Client: The target is a TIGR03086 family protein from Thermocrispum: MAGAPGVQSLSGGMELLERAISYTVGTFGAVTPDVLTAATPCREWSVQDLLDHLNDGMSALGEAFDDGWVHVDADLQDRCPLDVLRESARALLAIIAERRAGVPTVDIDGREIAGAVVAVTGALELAVHGWDLAQGCGAPRPLPDGLAADLLRLAPLLVTDEDRPGRFADPVPVPAASSSSDRLLAWLGREP

The starting design is a 63-residue minibinder: MSRLEKLLKKPGSFFFYFYYRFIYDNKDKTQEEINRILREMAKYIEKVVFPGGPIYYGSFDEE

The two are predicted to dock like this:
């Protein structure tokens, strides 16, 4: 293993994103044709809608870190098959491995955003919707404790109490001894 | 349907919130004003993920 400057540790945002993708991919095994129309904790979305959204999110993150800009005008496939979503996840993981230090900035709709912030936003999006997918498939799968703890500490940077009306449900109370996974999901208005 | 249209269809998703917090609500701010916020967030992200280590952005020195 080279100690040269060309081999770098993952940045914090990219490391978190890699862990989130790994968790989320782990939820795909419960997806079968029978559950595609099932409701999820995202009340307006079926399991199929979540697959489509996850594929779009993984593709957008891949563009962010490979191209340096999100293709906001791209046409996307509706009714994404599961094997296409798996390939999008694999492609995104390959980009993360290649871009170990992350990128300084990403252009989204004409605004430059720090790559670490994009990575954390993506990690939170993918992990939480991976949890939603598992719930919708009837195969609940808590987030790993370390991932959930890190996301819980970072989520207030992205969501403030002033932004909740009309955007996020109010936090759900949890017992003091609740896991980090339950605390995170409840803080985001889900009922774990 | 375009990527932007899909990202904006679900109030409460993090892409929906991210877009409004950093792009739409701040369309009148200069990039320098946004960069101050983003640099502090990036520093905090590294401390959360790697709490025990020194943090160097942009270079790595061999000894």
């Amino acid at each position: 293993m080279a100690g040269a400057p060309g081999v770098q540790s993952l940045s914090g945002g990219m490391e978190l994103l890699e862990r989130a993708i790994s968790y989320t991919v782990g939820t795909f095994g419960a997806v079968t044709p029978d559950v595609l129309t099932a409701a999820t904790p995202c009340r307006e979305w079926s399991v199929q809608d979540l697959l489509d959204h996850l594929n779009d999110g993984m593709s957008a993150l891949g563009e962010a870190f490979d191209d340096g800009w999100v293709h906001v005008d791209a046409d996307l496939q509706d009714r994404c098959p599961l094997d296409v979503l798996r390939e999008s996840a694999r492609a995104l993981l390959a980009i993360i491995a290649e871009r170990r230090a992350g990128v300084p900035t990403v252009d989204i709709d004409g605004r430059e955003i720090a790559g670490a912030v994009v990575a954390v936003t993506g990690a939170l999006e993918l992990a939480v919707h991976g949890w939603d997918l598992a719930q919708g498939c009837g195969a609940p799968r808590p987030l790993p404790d370390g991932l959930a703890a890190d996301l819980l500490r970072l989520a207030p940077l992205l969501v403030t109490d002033e932004d909740r009306p009309g955007r996020f449900a109010d936090p759900v109370p949890v017992p003091a001894a609740s896991s980090s996974s339950d605390r995170l999901l409840a803080w985001l208005g889900r009922e774990p | 349907m375009s990527r932007l249209e899909k990202l904006l269809k679900k109030p409460g998703s993090f892409f929906f919130y991210f877009y409004y917090r950093f792009i739409y609500d701040n369309k009148d701010k200069t990039q320098e004003e946004i960069n101050r916020i983003l640099r502090e967030m990036a520093k905090y992200i590294e401390k959360v993920v790697f709490p025990g280590g020194p943090i160097y952005y942009g270079s790595f020195d061999e000894e």

Where does it sit?

Consultant: Binder F14, F15, Y17 and F18 lie against a largely nonpolar surface around target L61, T121, E125 and L158. The binder's first helix reaches target V72, and its third runs past target V117 and L157. All structures and binding outcomes here are computational predictions, not measured results.

Client: What happens with binder mutations P11H, I45Y, E46R and V48H?

Consultant: The modelled interaction gets weaker, with no reliable pose. In the starting design, I45 rests on target A116, V117 and V120, and V48 on target D150, R153 and L154. Larger rings may crowd these spots, though no single mutation can be blamed.

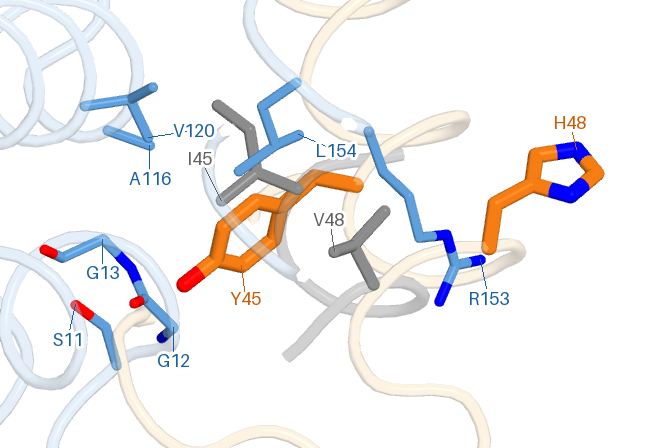
I45Y and V48H, overlaid on the earlier pose near target A116, V120 and L154, with old side chains gray, new ones orange and target residues blue. Only one of the repeated predictions is pictured each time, with dashes for its possible hydrogen bonds; the text counts only contacts that most of the models share.

Client: And S2V, Y17F and V48W?

Consultant: Predicted binding weakens, and the placement is uncertain. Y17F removes the hydroxyl from a residue that hydrogen-bonds to target D163 and the L158 backbone. That could matter, as could tryptophan's bulk at 48. The start remains the incumbent.

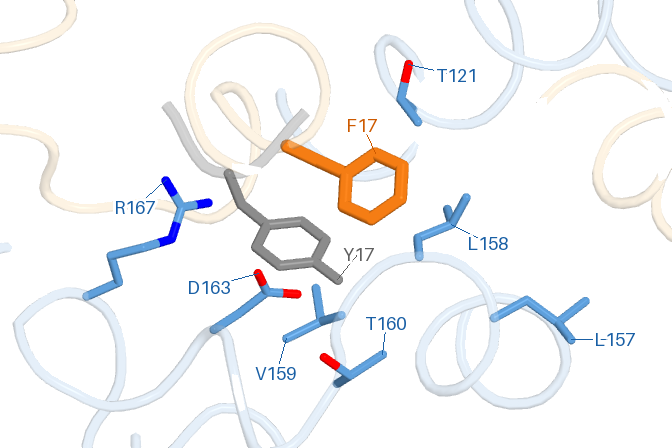
Y17F near target L158, D163 and R167.

Client: What about R3K, F14P, I23L and A42I?

Consultant: The modelled interaction gets much stronger, making this the incumbent. K3 gives up arginine's salt bridges to target D56 and E63, while P14 keeps only target L124 and F168 from phenylalanine's broad contact. L23 meets target D109 and R111, and I42 grazes target A114. The pose shifts, bringing binder L7 onto target V72 and binder F15 onto target V118. Proline may stiffen the loop favorably, but the credit is shared.

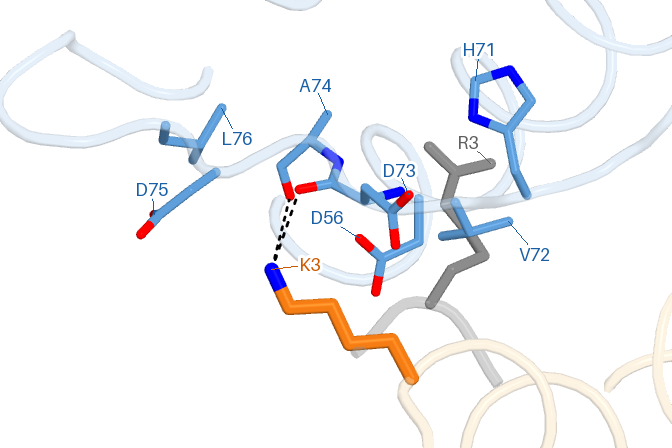
R3K near target D56, V72 and A74.

Client: How do Y19L, Y44H and G53E fare on that design?

Consultant: They weaken the modelled interaction. L19 retains target I108 and T121 but loses tyrosine's hydrogen bonds to target V117, V118 and T121. H44 stays on target L157 without bonding to the target R153 backbone, and E53 finds no partner. The lost bonds may matter in this pose.

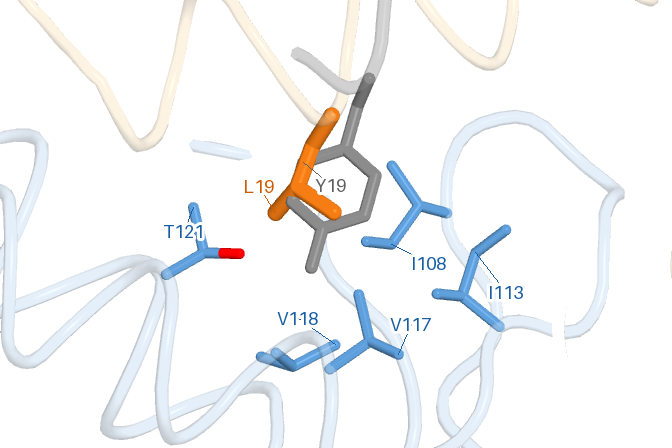
Y19L among target I108, V118 and T121.

Client: What of K10S, N26Q and I42F?

Consultant: The modelled interaction is much weaker. Binder position 10 trades target H53 for W45, Q26 still skims target R111, and F42 presses on target S9, A114 and A116. Binder F16 and F22 lose target A60 and I113, respectively, so the larger ring may be disturbing packing elsewhere.

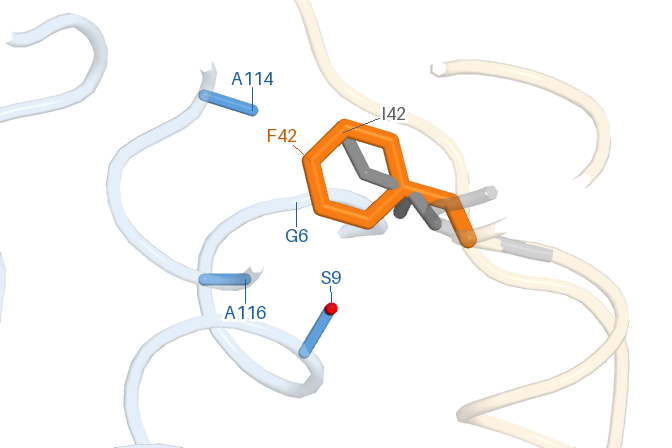
I42F beside target S9, A114 and A116.

Client: Suppose we take Y19N, P51W and Y56V.

Consultant: Modelled binding gets weaker. N19 keeps a hydrogen bond to target T121 but loses those to the target V117 and V118 backbone. A short amide probably fills this nonpolar patch poorly. Binder positions 51 and 56 make no lasting contact before or after.

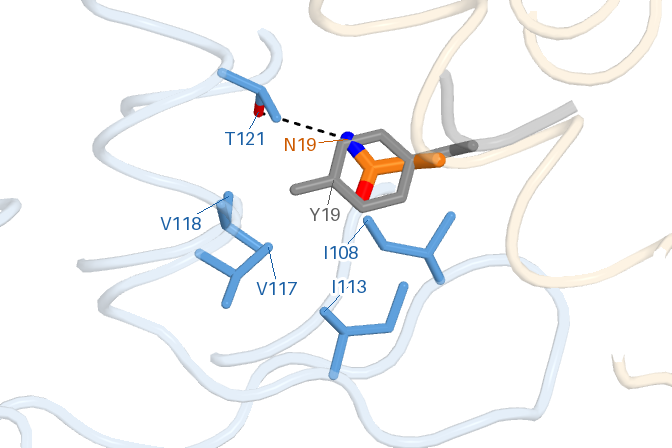
Y19N near target I108, I113 and T121.

Client: And K27Q, K29M and L38M?

Consultant: The modelled interaction is essentially unchanged, so the incumbent stays. M38 extends leucine's contact with target I113 to A114 and V117, but binder Y19 loses target I113. M29 preserves the backbone hydrogen bond to target R111, which plausibly needs no particular side chain, and Q27 adds one.

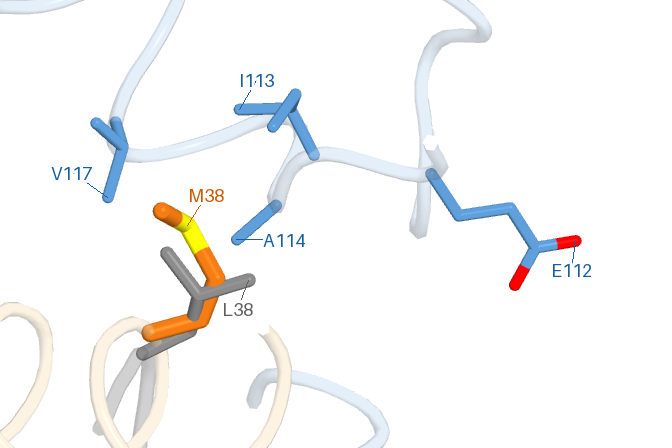
L38M near target I113, A114 and V117.

Client: What do L4V, R21I, L38H and E46W do?

Consultant: They leave the modelled interaction far weaker, without a trustworthy pose. In the incumbent, L4 touches target D109, L38 target I113, and E46 target P5 and S9. Tryptophan may be too large there, but the cause is unresolved.

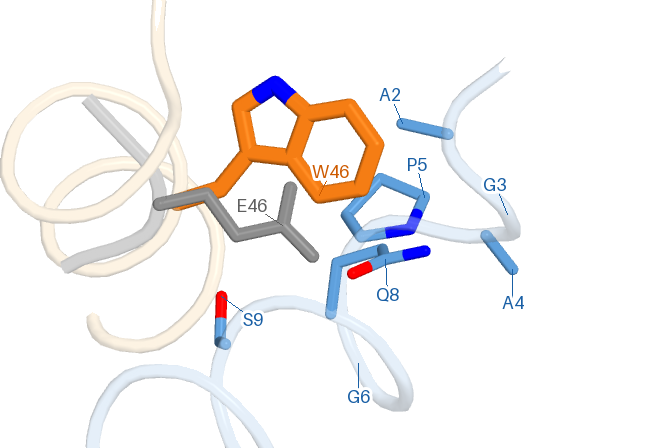
E46W near target P5, Q8 and S9.

Client: How about L8V, K9Q and F15W?

Consultant: The predicted interaction weakens. W15 keeps target L61, G122 and E125 but loses V118 and T121, and binder Y19 loses its bond to target T121. V8 and Q9 give up only glancing contacts, which suggests the bigger ring at 15 fits less well.

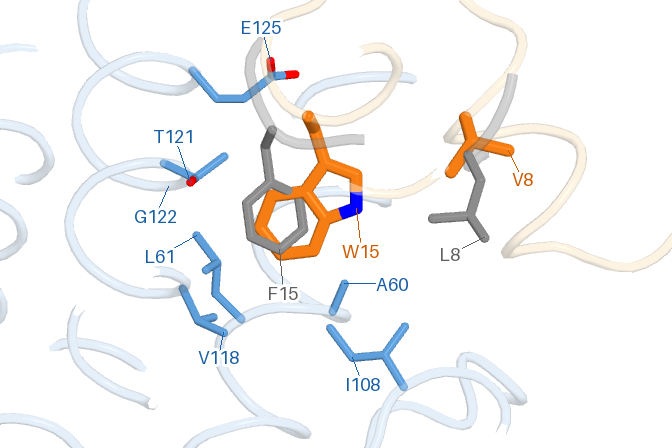
F15W and L8V, with target L61, I108, T121 and E125.

Client: And P14L, R21Y and V48L?

Consultant: Modelled binding is much weaker, and no pose is dependable. P14 sits on target L124 and F168, V48 touches target R153, and R21 only brushes target D163. Removing proline may loosen the loop. Every enlargement at 48 so far also accompanies an uncertain pose, though always with other mutations.

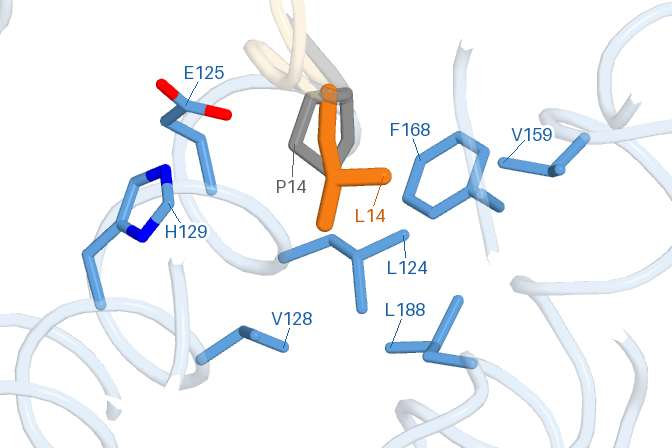
P14L near target L124, V128 and F168.

Client: What comes of G12K, Y19L and L38Q?

Consultant: The modelled interaction gets stronger, and this becomes the incumbent. In a shifted pose, K12 lies against target W45, where glycine offered no side chain. Q38 keeps target I113 and adds hydrogen bonds to the target E112 and A114 backbone, a natural role for an amide. L19 again keeps only target I108 and T121, so tyrosine's bonds appear dispensable in this combination.

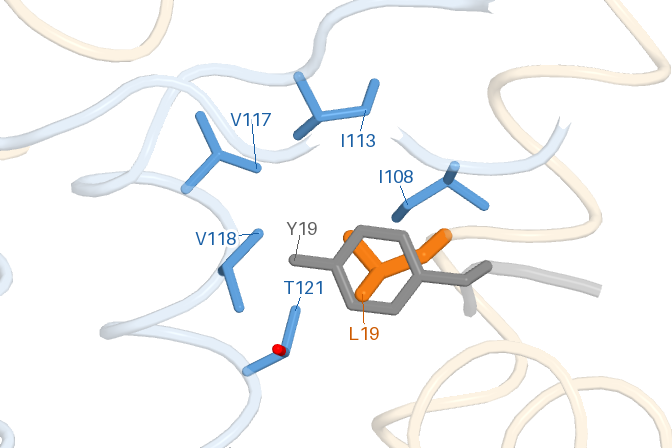
Y19L with target I108, I113 and T121.

Client: From there, what about L7T, F16A and I42M?

Consultant: The modelled interaction gets far weaker. T7 loses leucine's contact with target D56 and A60, and A16 loses the ring's contact with target L61, T121, G122 and E125. M42 settles on target S9, A114 and A116 as the pose moves. Lost nonpolar packing is the likely cost.

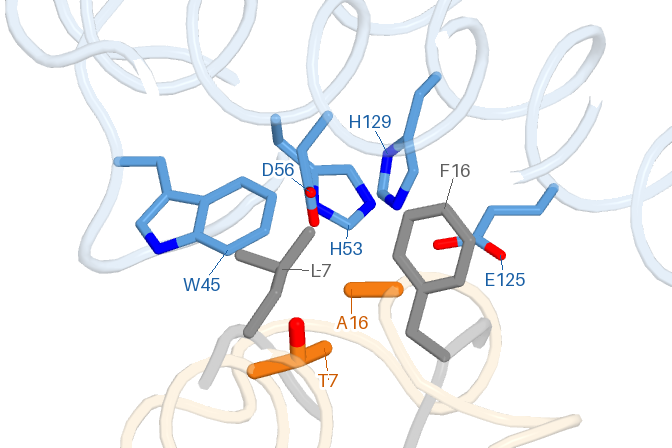
F16A and L7T, with the old binder overlaid on the new pose, near target H53, D56 and E125.

Client: And K12L, F16L and K27V?

Consultant: Predicted binding holds about level, leaving the incumbent in place. L12 still meets target W45, suggesting that lysine's carbon chain matters more than its charge. L16 retains target T121 and E125, so leucine seems to supply enough bulk. V27, like lysine, hardly reaches target R111.

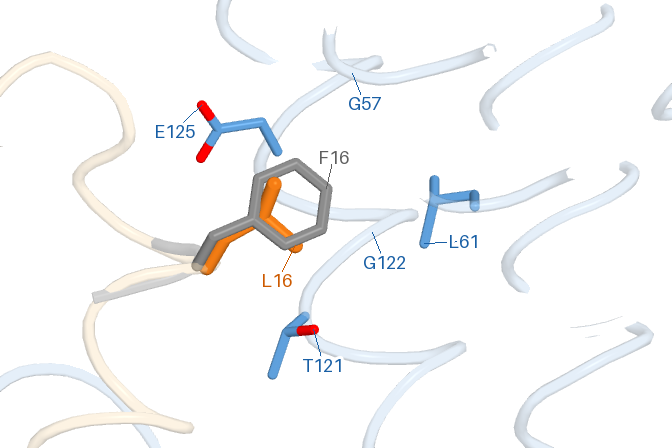
F16L near target L61, T121 and E125.

Client: What about E5K, L23I and G53E?

Consultant: The modelled interaction barely changes, and none is kept. K5 replaces an acid near target D107 and forms a salt bridge with target D109, without net benefit. I23 touches target I108, R111 and I113 just as leucine does, and E53 again has no partner.

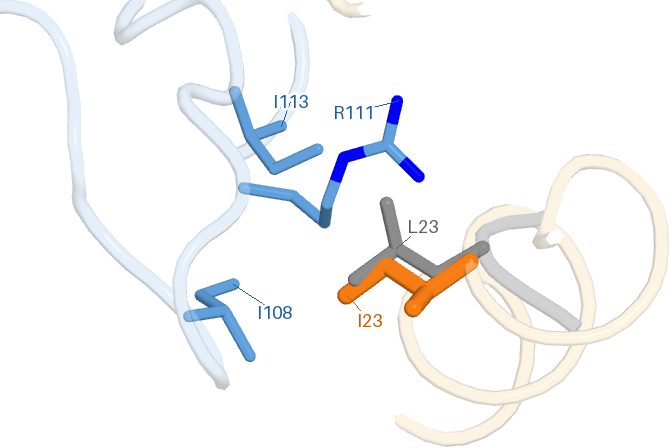
L23I against target I108, R111 and I113.

Client: How do E5L, Y44Q and V49E compare?

Consultant: Here the modelled interaction weakens. L5 loses the hydrogen bond to the target D109 backbone. Q44 keeps target L157 but loses L154 and the R153 backbone bond. E49 keeps target G12 but loses E15, possibly through repulsion between the acids.

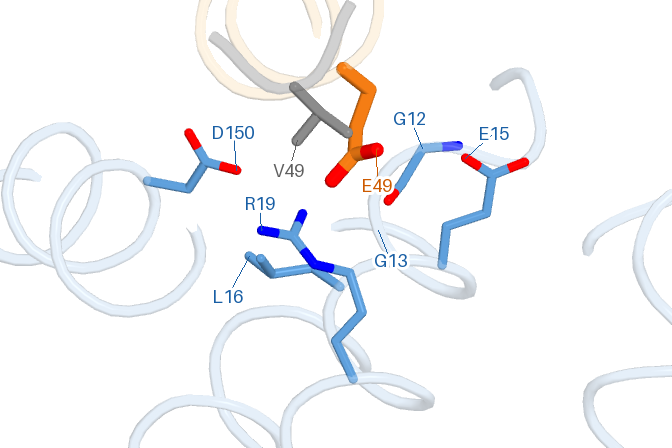
V49E near target G12, E15 and D150.

Client: And E5D, Y17S and P54R?

Consultant: Binding is predicted to be weaker, in a shifted pose. The shorter D5 loses target I108 and D109. S17 hydrogen-bonds to target R167 where tyrosine lay against it, perhaps a poor trade for the ring's surface. R54 makes no stable contact.

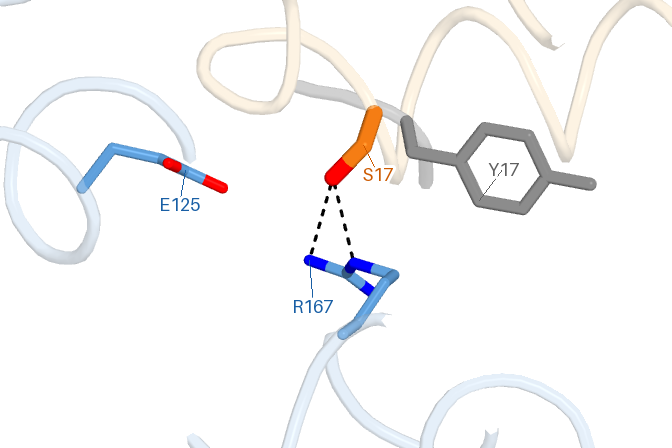
Y17S near target E125 and R167.

Client: What happens with Y44H, E46H and S59A?

Consultant: The modelled interaction gets stronger, giving a new incumbent. H44 keeps target L157 and, unlike in the earlier Y44H design, the R153 backbone bond. H46 loses the bond to the target G12 backbone, and A59 just brushes target T105. These local changes hardly explain the gain. It may come from the shifted pose, which puts binder K3 and L7 on target V72 and binder L4 on target D109.

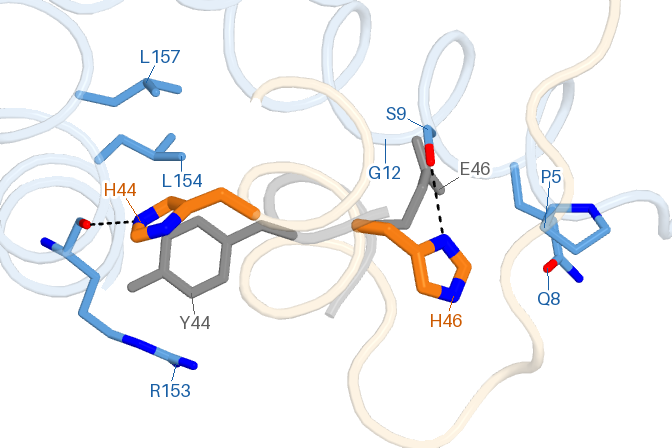
Y44H and E46H near target S9, G12, R153 and L157.

Client: And K10D, I55V and F60L?

Consultant: Modelled binding stays about the same, so they are not retained. L60 keeps target A114 but loses T105, D10 grazes target H53 and R167, and V55 has no regular partner. Binder K3 moves from target V72 to D56, suggesting that the first helix has comparable alternative placements.

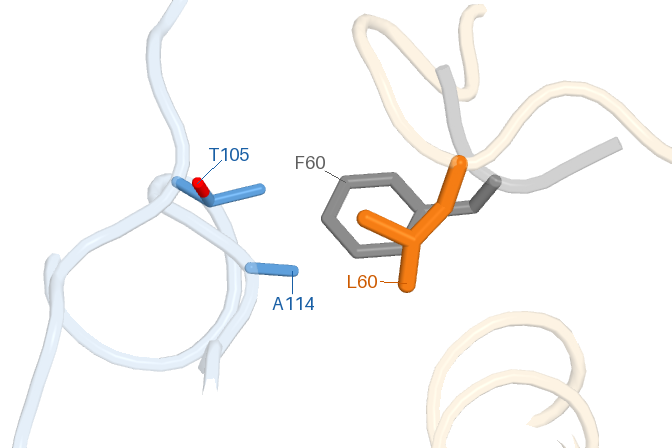
F60L near target T105 and A114, with the old binder overlaid on the new pose.

Client: Which design is best overall?

Consultant: The one carrying R3K, G12K, F14P, Y19L, I23L, L38Q, A42I, Y44H, E46H and S59A. Its modelled interaction is much stronger than the start's, and its interface is predicted with confidence: MSKLEKLLKKPKSPFFYFLYRFLYDNKDKTQEEINRIQREMIKHIHKVVFPGGPIYYGAFDEE

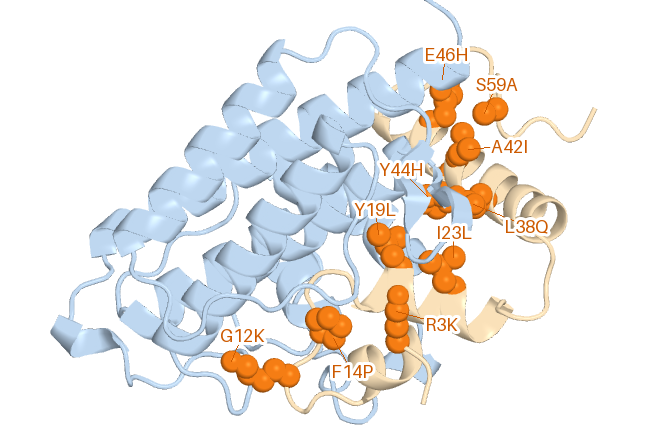
The whole final complex, with the target pale blue, the binder pale orange and side chains that differ from the start as orange spheres.

Client: What does this target want from a binder?

Consultant: The predictions favor a broad nonpolar core, although mutations come in groups and individual preferences remain inferences. Binder F15 and F16 cover the area around target L61, with leucine tolerated at 16. Binder F18, L19, F22 and an aliphatic residue at 23 cover target T121, I108 and I113, while M41, I45 and V48 line target V117, L154 and L157.

Around that core, the models favor binder proline at 14, leucine at 7, a long side chain at 12 against target W45, and tyrosine at 17 against target R167. They also favor binder Q38 and H44, which hydrogen-bond to the target's backbone.

They disfavor combinations that shrink binder 7 or 17, cut 16 down to alanine, enlarge 15, 45 or 48, put phenylalanine at 42 or tryptophan at 46, or place an acid at 49 near target E15. An added contact or salt bridge does not by itself promise stronger predicted binding.